Interviewer: What surface does the binder cover on this cytochrome c from Oceanospirillaceae? Here are the sequences.

Target: MEKFIKAALCATVLATTVSPVMAEDFPFEDQIEGRQGYFQMVKFNMGVLGAMAKGERDYDAKLAQAIADNLKNAALMDNALMWPKGSDMDAEGLSGKTKAKAAIWQEGSDIGEKHENWVAAVNTMAENAGQGVDALRGAIGPLGKSCKACHKEYKAK

Starting minibinder, 67 residues: LPLLNLPKSDDEDDRDFMWYLIGEMVFHLTAGASPEEMDALFDEMMAEADSPVEREAVRAARAQYHA

Modelled complex:
């Protein structure tokens, strides 16, 4: 018994991966946790650039470029499967599980345009982050604007 | 552009706003904005501020610009 677990590490991993999917505590738990994890990684990387822009961290061109490249790679991810209709904060069983507003999925939602604005801001940062602190500072404006614009409309405080 | 003495905050919306403020200041200053144009920018940013920290950030940036 124990030798199969220790000797068959891949088989042990497969058995554990089946169990968690069947034991979700609330609707869309995997999707909600997935998108929340994605945003935590994005916020961390933007935070490094923001600290340099504010002078809270010393500017480092190589580091700034590497962090901007991380954001560019994140912007290339197709996250659509983590955003199913009905996974908003007002849905049954989701109170306190997500801050995503139902407005995201409603008629007239401009979340697609706001996402494109963020992608454009990331691309501008990737062109400028390694070119000096003043270039980084100029490029962080559209990032801050795009993040706030989306959160103001689609995220509960 | 010298070190900006902006307020600290753990709130992500406050941080996003301060980044937006920094970028707007840099853009206008490098474009040769007059003191009147900079004051107009600060008025616009104040109108967009949604929290006490965001409003304090605009006040701090304005004060530092005129110092």
């Amino acid at each position: 018994m124990e030798k199969f677990i220790k000797a068959a590490l891949c088989a042990t991993v497969l058995a554990t991966t089946v169990s968690p999917v069947m034991a979700e505590d609330f609707p869309f738990e995997d999707q909600i946790e997935g998108r929340q994890g994605y945003f935590q990684m994005v916020k961390f990387n933007m935070g490094v650039l923001g600290a340099m822009a504010k002078g809270e961290r010393d500017y480092d061109a190589k580091l700034a470029q590497a962090i901007a490249d991380n954001l560019k790679n994140a912007a290339l991810m197709d996250n659509a499967l983590m955003w199913p209709k009905g996974s908003d904060m007002d849905a049954e069983g989701l109170s306190g599980k997500t801050k995503a507003k139902a407005a995201i999925w409603q008629e007239g939602s401009d979340i697609g345009e706001k996402h494109e604005n963020w992608v454009a801001a990331v691309n501008t940062m990737a062109e400028n982050a390694g070119q000096g602190v003043d270039a980084l500072r100029g490029a962080i404006g559209p990032l801050g604007k795009s993040c706030k614009a989306c959160h103001k409309e689609y995220k509960a405080k | 552009l010298p070190l900006l003495n902006l307020p600290k905050s753990d709130d992500e919306d406050d941080r996003d706003f301060m980044w937006y403020l920094i970028g707007e200041m840099v853009f206008h200053l490098t474009a040769g904005a007059s003191p009147e144009e900079m004051d107009a920018l600060f008025d616009e940013m104040m109108a967009e501020a949604d929290s006490p920290v965001e409003r304090e950030a605009v006040r701090a940036a304005r004060a530092q610009y005129h110092a």

Designer: It covers two helical stretches of the target and adjoining loops. Gly47, Gly50, Gly141 and Gly144 lie there beside Met46 and Ile140, with Lys43, Lys54, Arg137, Lys145, Lys148 and Lys152 around them. The binder mainly presents its first helix and the loop leading into it. Every structure and outcome here is computed, and none is measured.

Interviewer: How does the binder fare with tyrosine 20 to phenylalanine and glutamate 54 to glutamine?

Designer: That variant comes out behind in the prediction. Phe20, in the first helix, keeps tyrosine's packing on the target's Gly144 and Lys145. Gln54, in the third helix, gives up a salt bridge to target Lys148, and the binder's Asp50 loses its bridge to Lys152. Weaker charge pairing is a plausible cause, though the substitutions aren't separated.

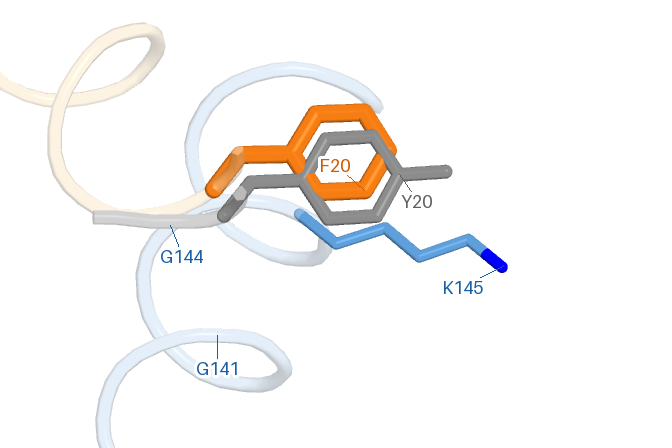
Tyrosine 20 to phenylalanine near target Gly144 and Lys145, with the old side chain gray, the new one orange and target residues blue. In every panel, a dashed line is a polar contact in that particular model; the discussion ignores those that don't recur across predictions.

Interviewer: What about leucine 3 to lysine with tryptophan 19 to tyrosine?

Designer: A predicted gain, so both enter the running best. Lys3, in the leading loop, rests on target Gly55 as leucine did. Tyr19, in the first helix, keeps the target's Met46, Gly50 and Ile140 but releases Gly47 and Gly144. The binder's Leu4 gains a backbone hydrogen bond with target Lys54, while its Asp13 loses a salt bridge to Lys157.

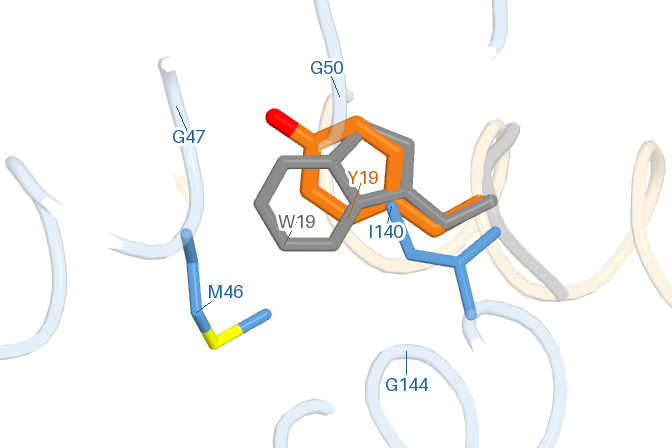
Tryptophan 19 to tyrosine among target Met46, Gly47, Gly50, Ile140 and Gly144.

Interviewer: And changing only tyrosine 19 to tryptophan?

Designer: Predicted affinity falls, which isolates a benefit of tyrosine. Tryptophan regains target Gly47 and Gly144, but the binder's Leu4 loses its backbone bond. Perhaps the smaller ring lets the loop settle against the target, outweighing the extra packing.

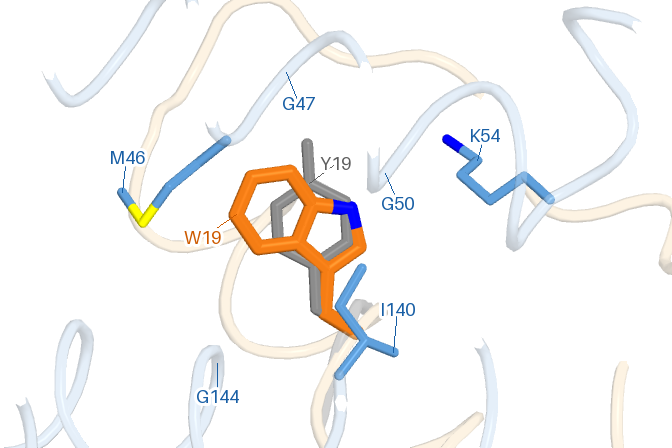
Tyrosine 19 to tryptophan near target Met46, Gly50, Lys54 and Ile140.

Interviewer: What follows from phenylalanine 17 to arginine and glutamate 48 to aspartate?

Designer: A large predicted loss, with no reliable placement of the binder. Phe17, in the first helix, lay against target Lys148, which Glu48 in the second helix only grazed. Arginine might repel that lysine, but without a trustworthy structure this is conjecture.

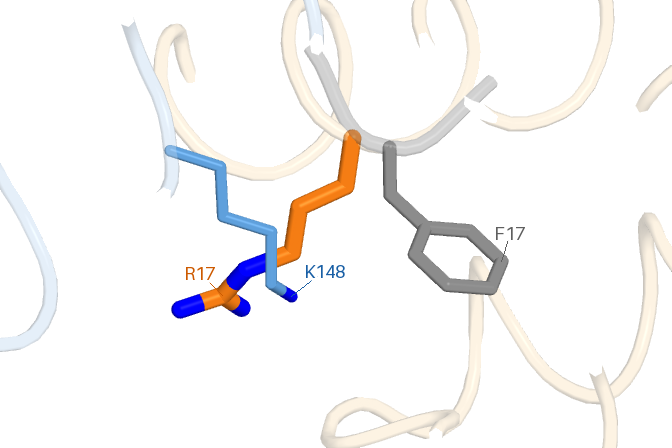
Phenylalanine 17 to arginine near target Lys148, with the variant overlaid on the earlier design's pose.

Interviewer: How about leucine 4 to asparagine and leucine 6 to glutamine?

Designer: The pair is computed to be strongly unfavorable, and the binding mode is uncertain here too. Leu4 made the backbone bond to target Lys54, and Leu6 just brushed that residue. Asparagine has the same backbone groups, so the greasy side chains may matter for shaping the loop.

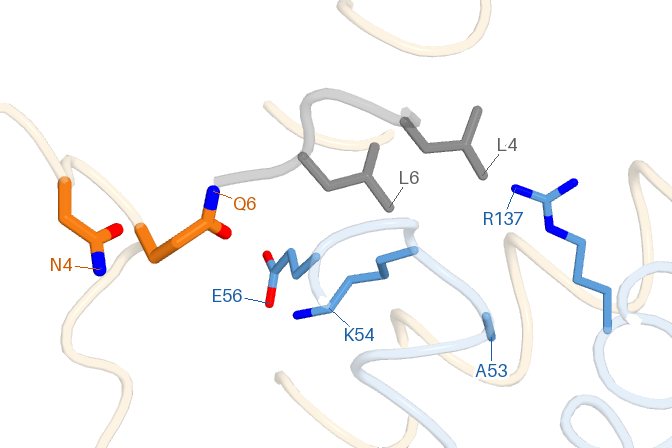
Leucine 4 to asparagine and leucine 6 to glutamine near target Ala53 and Lys54, overlaid on the earlier design's pose.

Interviewer: Lysine 3 to alanine, together with tyrosine 20 to aspartate?

Designer: That is expected to reduce affinity. Ala3 only skims target Gly55, where lysine packed. Asp20 still meets target Lys145 but forms no salt bridge, and the binder's Phe17 slips off Lys148. Both side chains shrink, so lost packing could explain it.

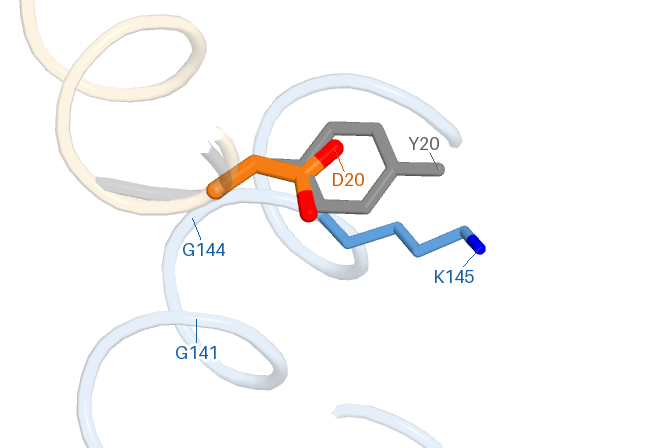
Tyrosine 20 to aspartate beside target Gly141, Gly144 and Lys145.

Interviewer: What happens with lysine 3 to arginine, tyrosine 20 to glutamine and aspartate 50 to histidine?

Designer: Predicted affinity drops sharply. Arg3 extends its packing to target Glu56, and Gln20 adds a hydrogen bond to target Lys148. However, His50, in a loop, abandons aspartate's salt bridges to the target's Lys148 and Lys152, and the binder's Glu54 loses its own. The new contacts apparently cannot replace that charge pairing.

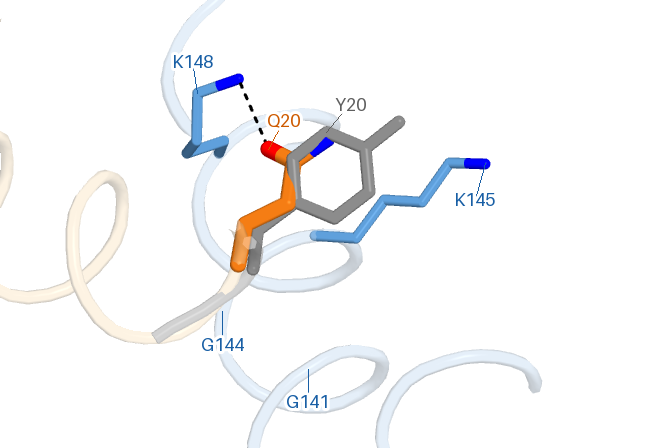
Tyrosine 20 to glutamine near target Lys145 and Lys148.

Interviewer: And leucine 6 to glutamine, arginine 15 to tryptophan and glutamate 54 to glutamine?

Designer: This variant comes out far behind in the prediction. Gln6 now packs on target Lys54, while Trp15, in the first helix, finds no lasting partner where arginine grazed target Lys43. As before with Gln54, the bridges from binder positions 54 and 50 to Lys148 and Lys152, respectively, disappear. That repetition points to the lost charge, without clearing the other substitutions.

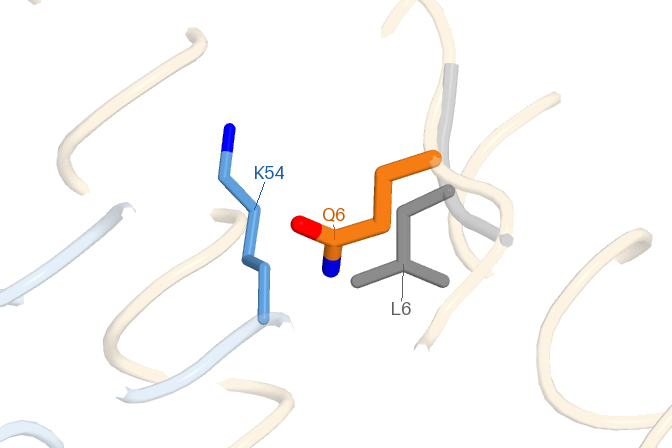
Leucine 6 to glutamine beside target Lys54.

Interviewer: What does aspartate 16 to leucine do?

Designer: It is expected to enhance affinity, and it joins the running best. This first-helix position already packed on the target's Gly144 and Cys147, and leucine also reaches Lys148. Covering a glycine and a cysteine probably suits a nonpolar side chain better than a carboxylate, which is costly to strip of water.

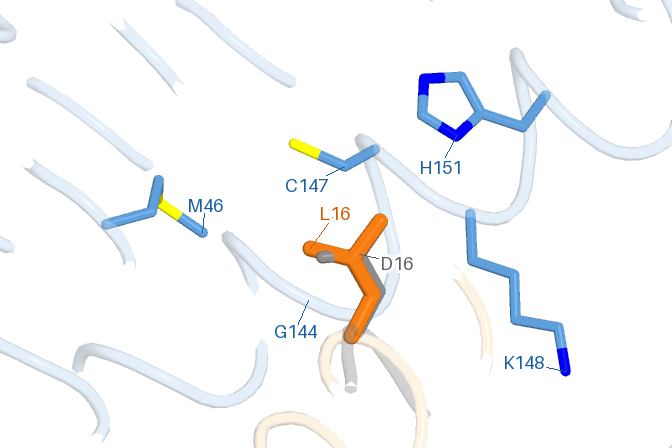
Aspartate 16 to leucine against target Gly144, Cys147 and Lys148.

Interviewer: How do leucine 1 to phenylalanine, valine 26 to alanine and phenylalanine 27 to aspartate fare?

Designer: They are computed to be favorable, and all are carried forward. Phe1 keeps the backbone hydrogen bond to target Arg137 and adds packing on it, as aromatic rings often do with arginine. In the first helix, Ala26 retains Arg137 but releases Gly138, which Asp27 just touches; Phe27 had no stable contact. The binder's Ile22 also gains target Ile140. No single substitution can take the credit.

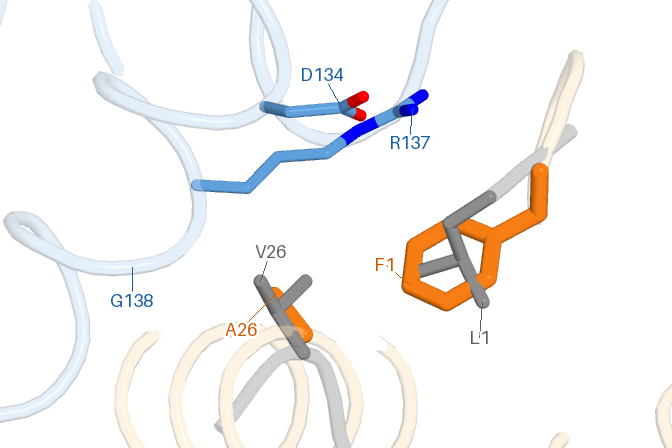
Valine 26 to alanine and leucine 1 to phenylalanine around target Asp134, Arg137 and Gly138.

Interviewer: Aspartate 50 to glutamate?

Designer: Predicted affinity is essentially unchanged, so Asp50 stays. Glutamate preserves the bridges to target Lys148 and Lys152 and adds packing on the latter. Charge seems to count for more than length here.

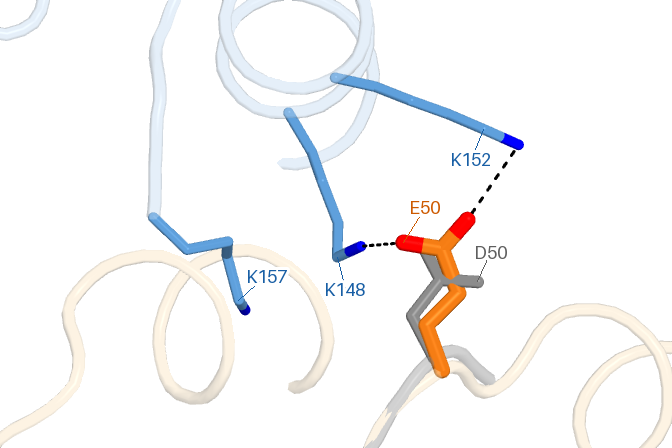
Aspartate 50 to glutamate near target Lys148 and Lys152.

Interviewer: What about tyrosine 19 to methionine with isoleucine 22 to tryptophan?

Designer: That is expected to reduce affinity greatly. Met19 trades target Gly50 for Gly144, and Trp22 keeps the target's Ala53, Lys54 and Arg137 but loses Ile140. The binder's Phe1 also leaves Arg137, and its Lys3 leaves Gly55. Tryptophan's bulk may displace the loop, though methionine could contribute.

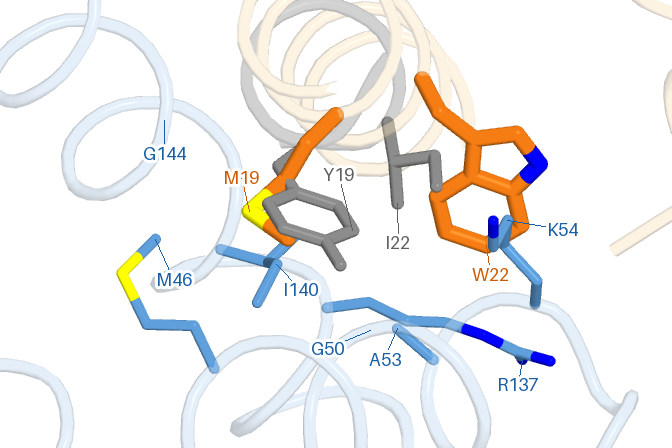
Tyrosine 19 to methionine and isoleucine 22 to tryptophan near target Met46, Ala53, Arg137 and Ile140.

Interviewer: And glutamate 12 to asparagine with leucine 16 to lysine?

Designer: The predicted loss is large. Asn12, in the first helix, still packs on target Lys43, while Lys16 keeps leucine's contacts and adds target His151. Those contacts don't explain it. Removing an acid and adding a base opposite so many lysines is a likely cause.

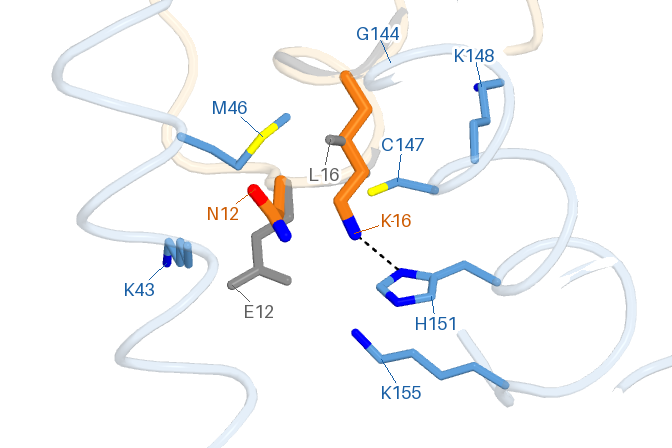
Leucine 16 to lysine and glutamate 12 to asparagine near target Lys43, Cys147, Lys148 and His151.

Interviewer: Glutamate 12 to tyrosine, plus tyrosine 19 to arginine?

Designer: They are computed to be unfavorable. Tyr12 adds target His151 to Lys43, but Arg19 loses target Gly50, and the binder's Ile22 and Lys3 lose Ile140 and Glu56, respectively. Arginine's charge probably sits poorly by Met46 and Ile140, and the binder again becomes more positive.

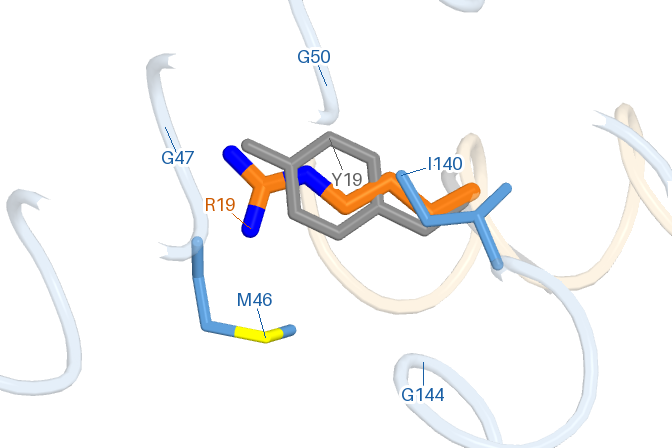
Tyrosine 19 to arginine near target Met46, Gly50 and Ile140.

Interviewer: How about tyrosine 19 to phenylalanine, isoleucine 22 to valine and glutamate 54 to aspartate?

Designer: Predicted affinity declines. Phe19 matches tyrosine's packing, but Val22 keeps only target Ala53, losing Lys54, Arg137 and Ile140. Asp54 no longer bridges to target Lys148. Both shortened side chains seem to lack the reach, so the missing hydroxyl at 19 cannot be judged.

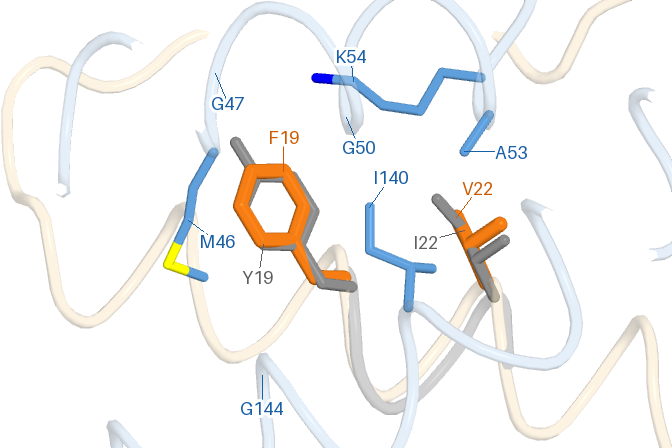
Tyrosine 19 to phenylalanine and isoleucine 22 to valine near target Gly50, Ala53, Lys54 and Ile140.

Interviewer: What does phenylalanine 17 to valine do?

Designer: It comes out behind in the prediction. Valine packs on target Lys148, which phenylalanine only grazes in the running best, and the binder's Asp13 gains a salt bridge to target Lys155. The contacts don't account for the loss; valine's weaker preference for helices might.

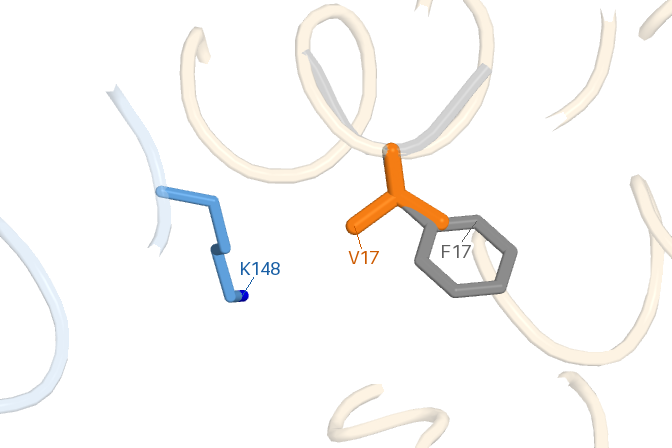
Phenylalanine 17 to valine beside target Lys148.

Interviewer: Which design is best overall?

Designer: The one carrying Phe1, Lys3, Leu16, Tyr19, Ala26 and Asp27. It comes out far ahead of the start in the prediction, with a confidently modelled interface.

Its sequence: FPKLNLPKSDDEDDRLFMYYLIGEMADHLTAGASPEEMDALFDEMMAEADSPVEREAVRAARAQYHA

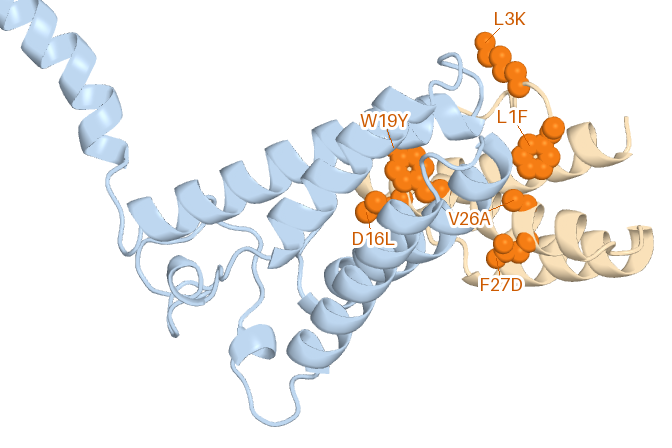
The final complex, with the target pale blue, the binder pale orange and side chains that differ from the start as orange spheres.

Interviewer: So what does this target want from a binder?

Designer: The predictions favor a helix with a largely nonpolar face: leucine at 16 over the target's Gly144 and Cys147, tyrosine at 19 over Met46, Gly50 and Ile140, and isoleucine at 22 reaching Ala53 and Ile140. They also favor keeping Phe17 and, less certainly, Tyr20. The leading loop should lie close enough for backbone hydrogen bonds to target Lys54 and Arg137. At the edge, either acid serves at binder position 50, and glutamate appears best at 54, pairing with the target's Lys152 and Lys148.

They disfavor tryptophan at 19. From combined substitutions, they also argue against removing those acids or Glu12, placing positive charge at 16, 17 or 19, resizing Ile22, and making Leu4 and Leu6 polar. Extra contacts alone often bring no predicted gain.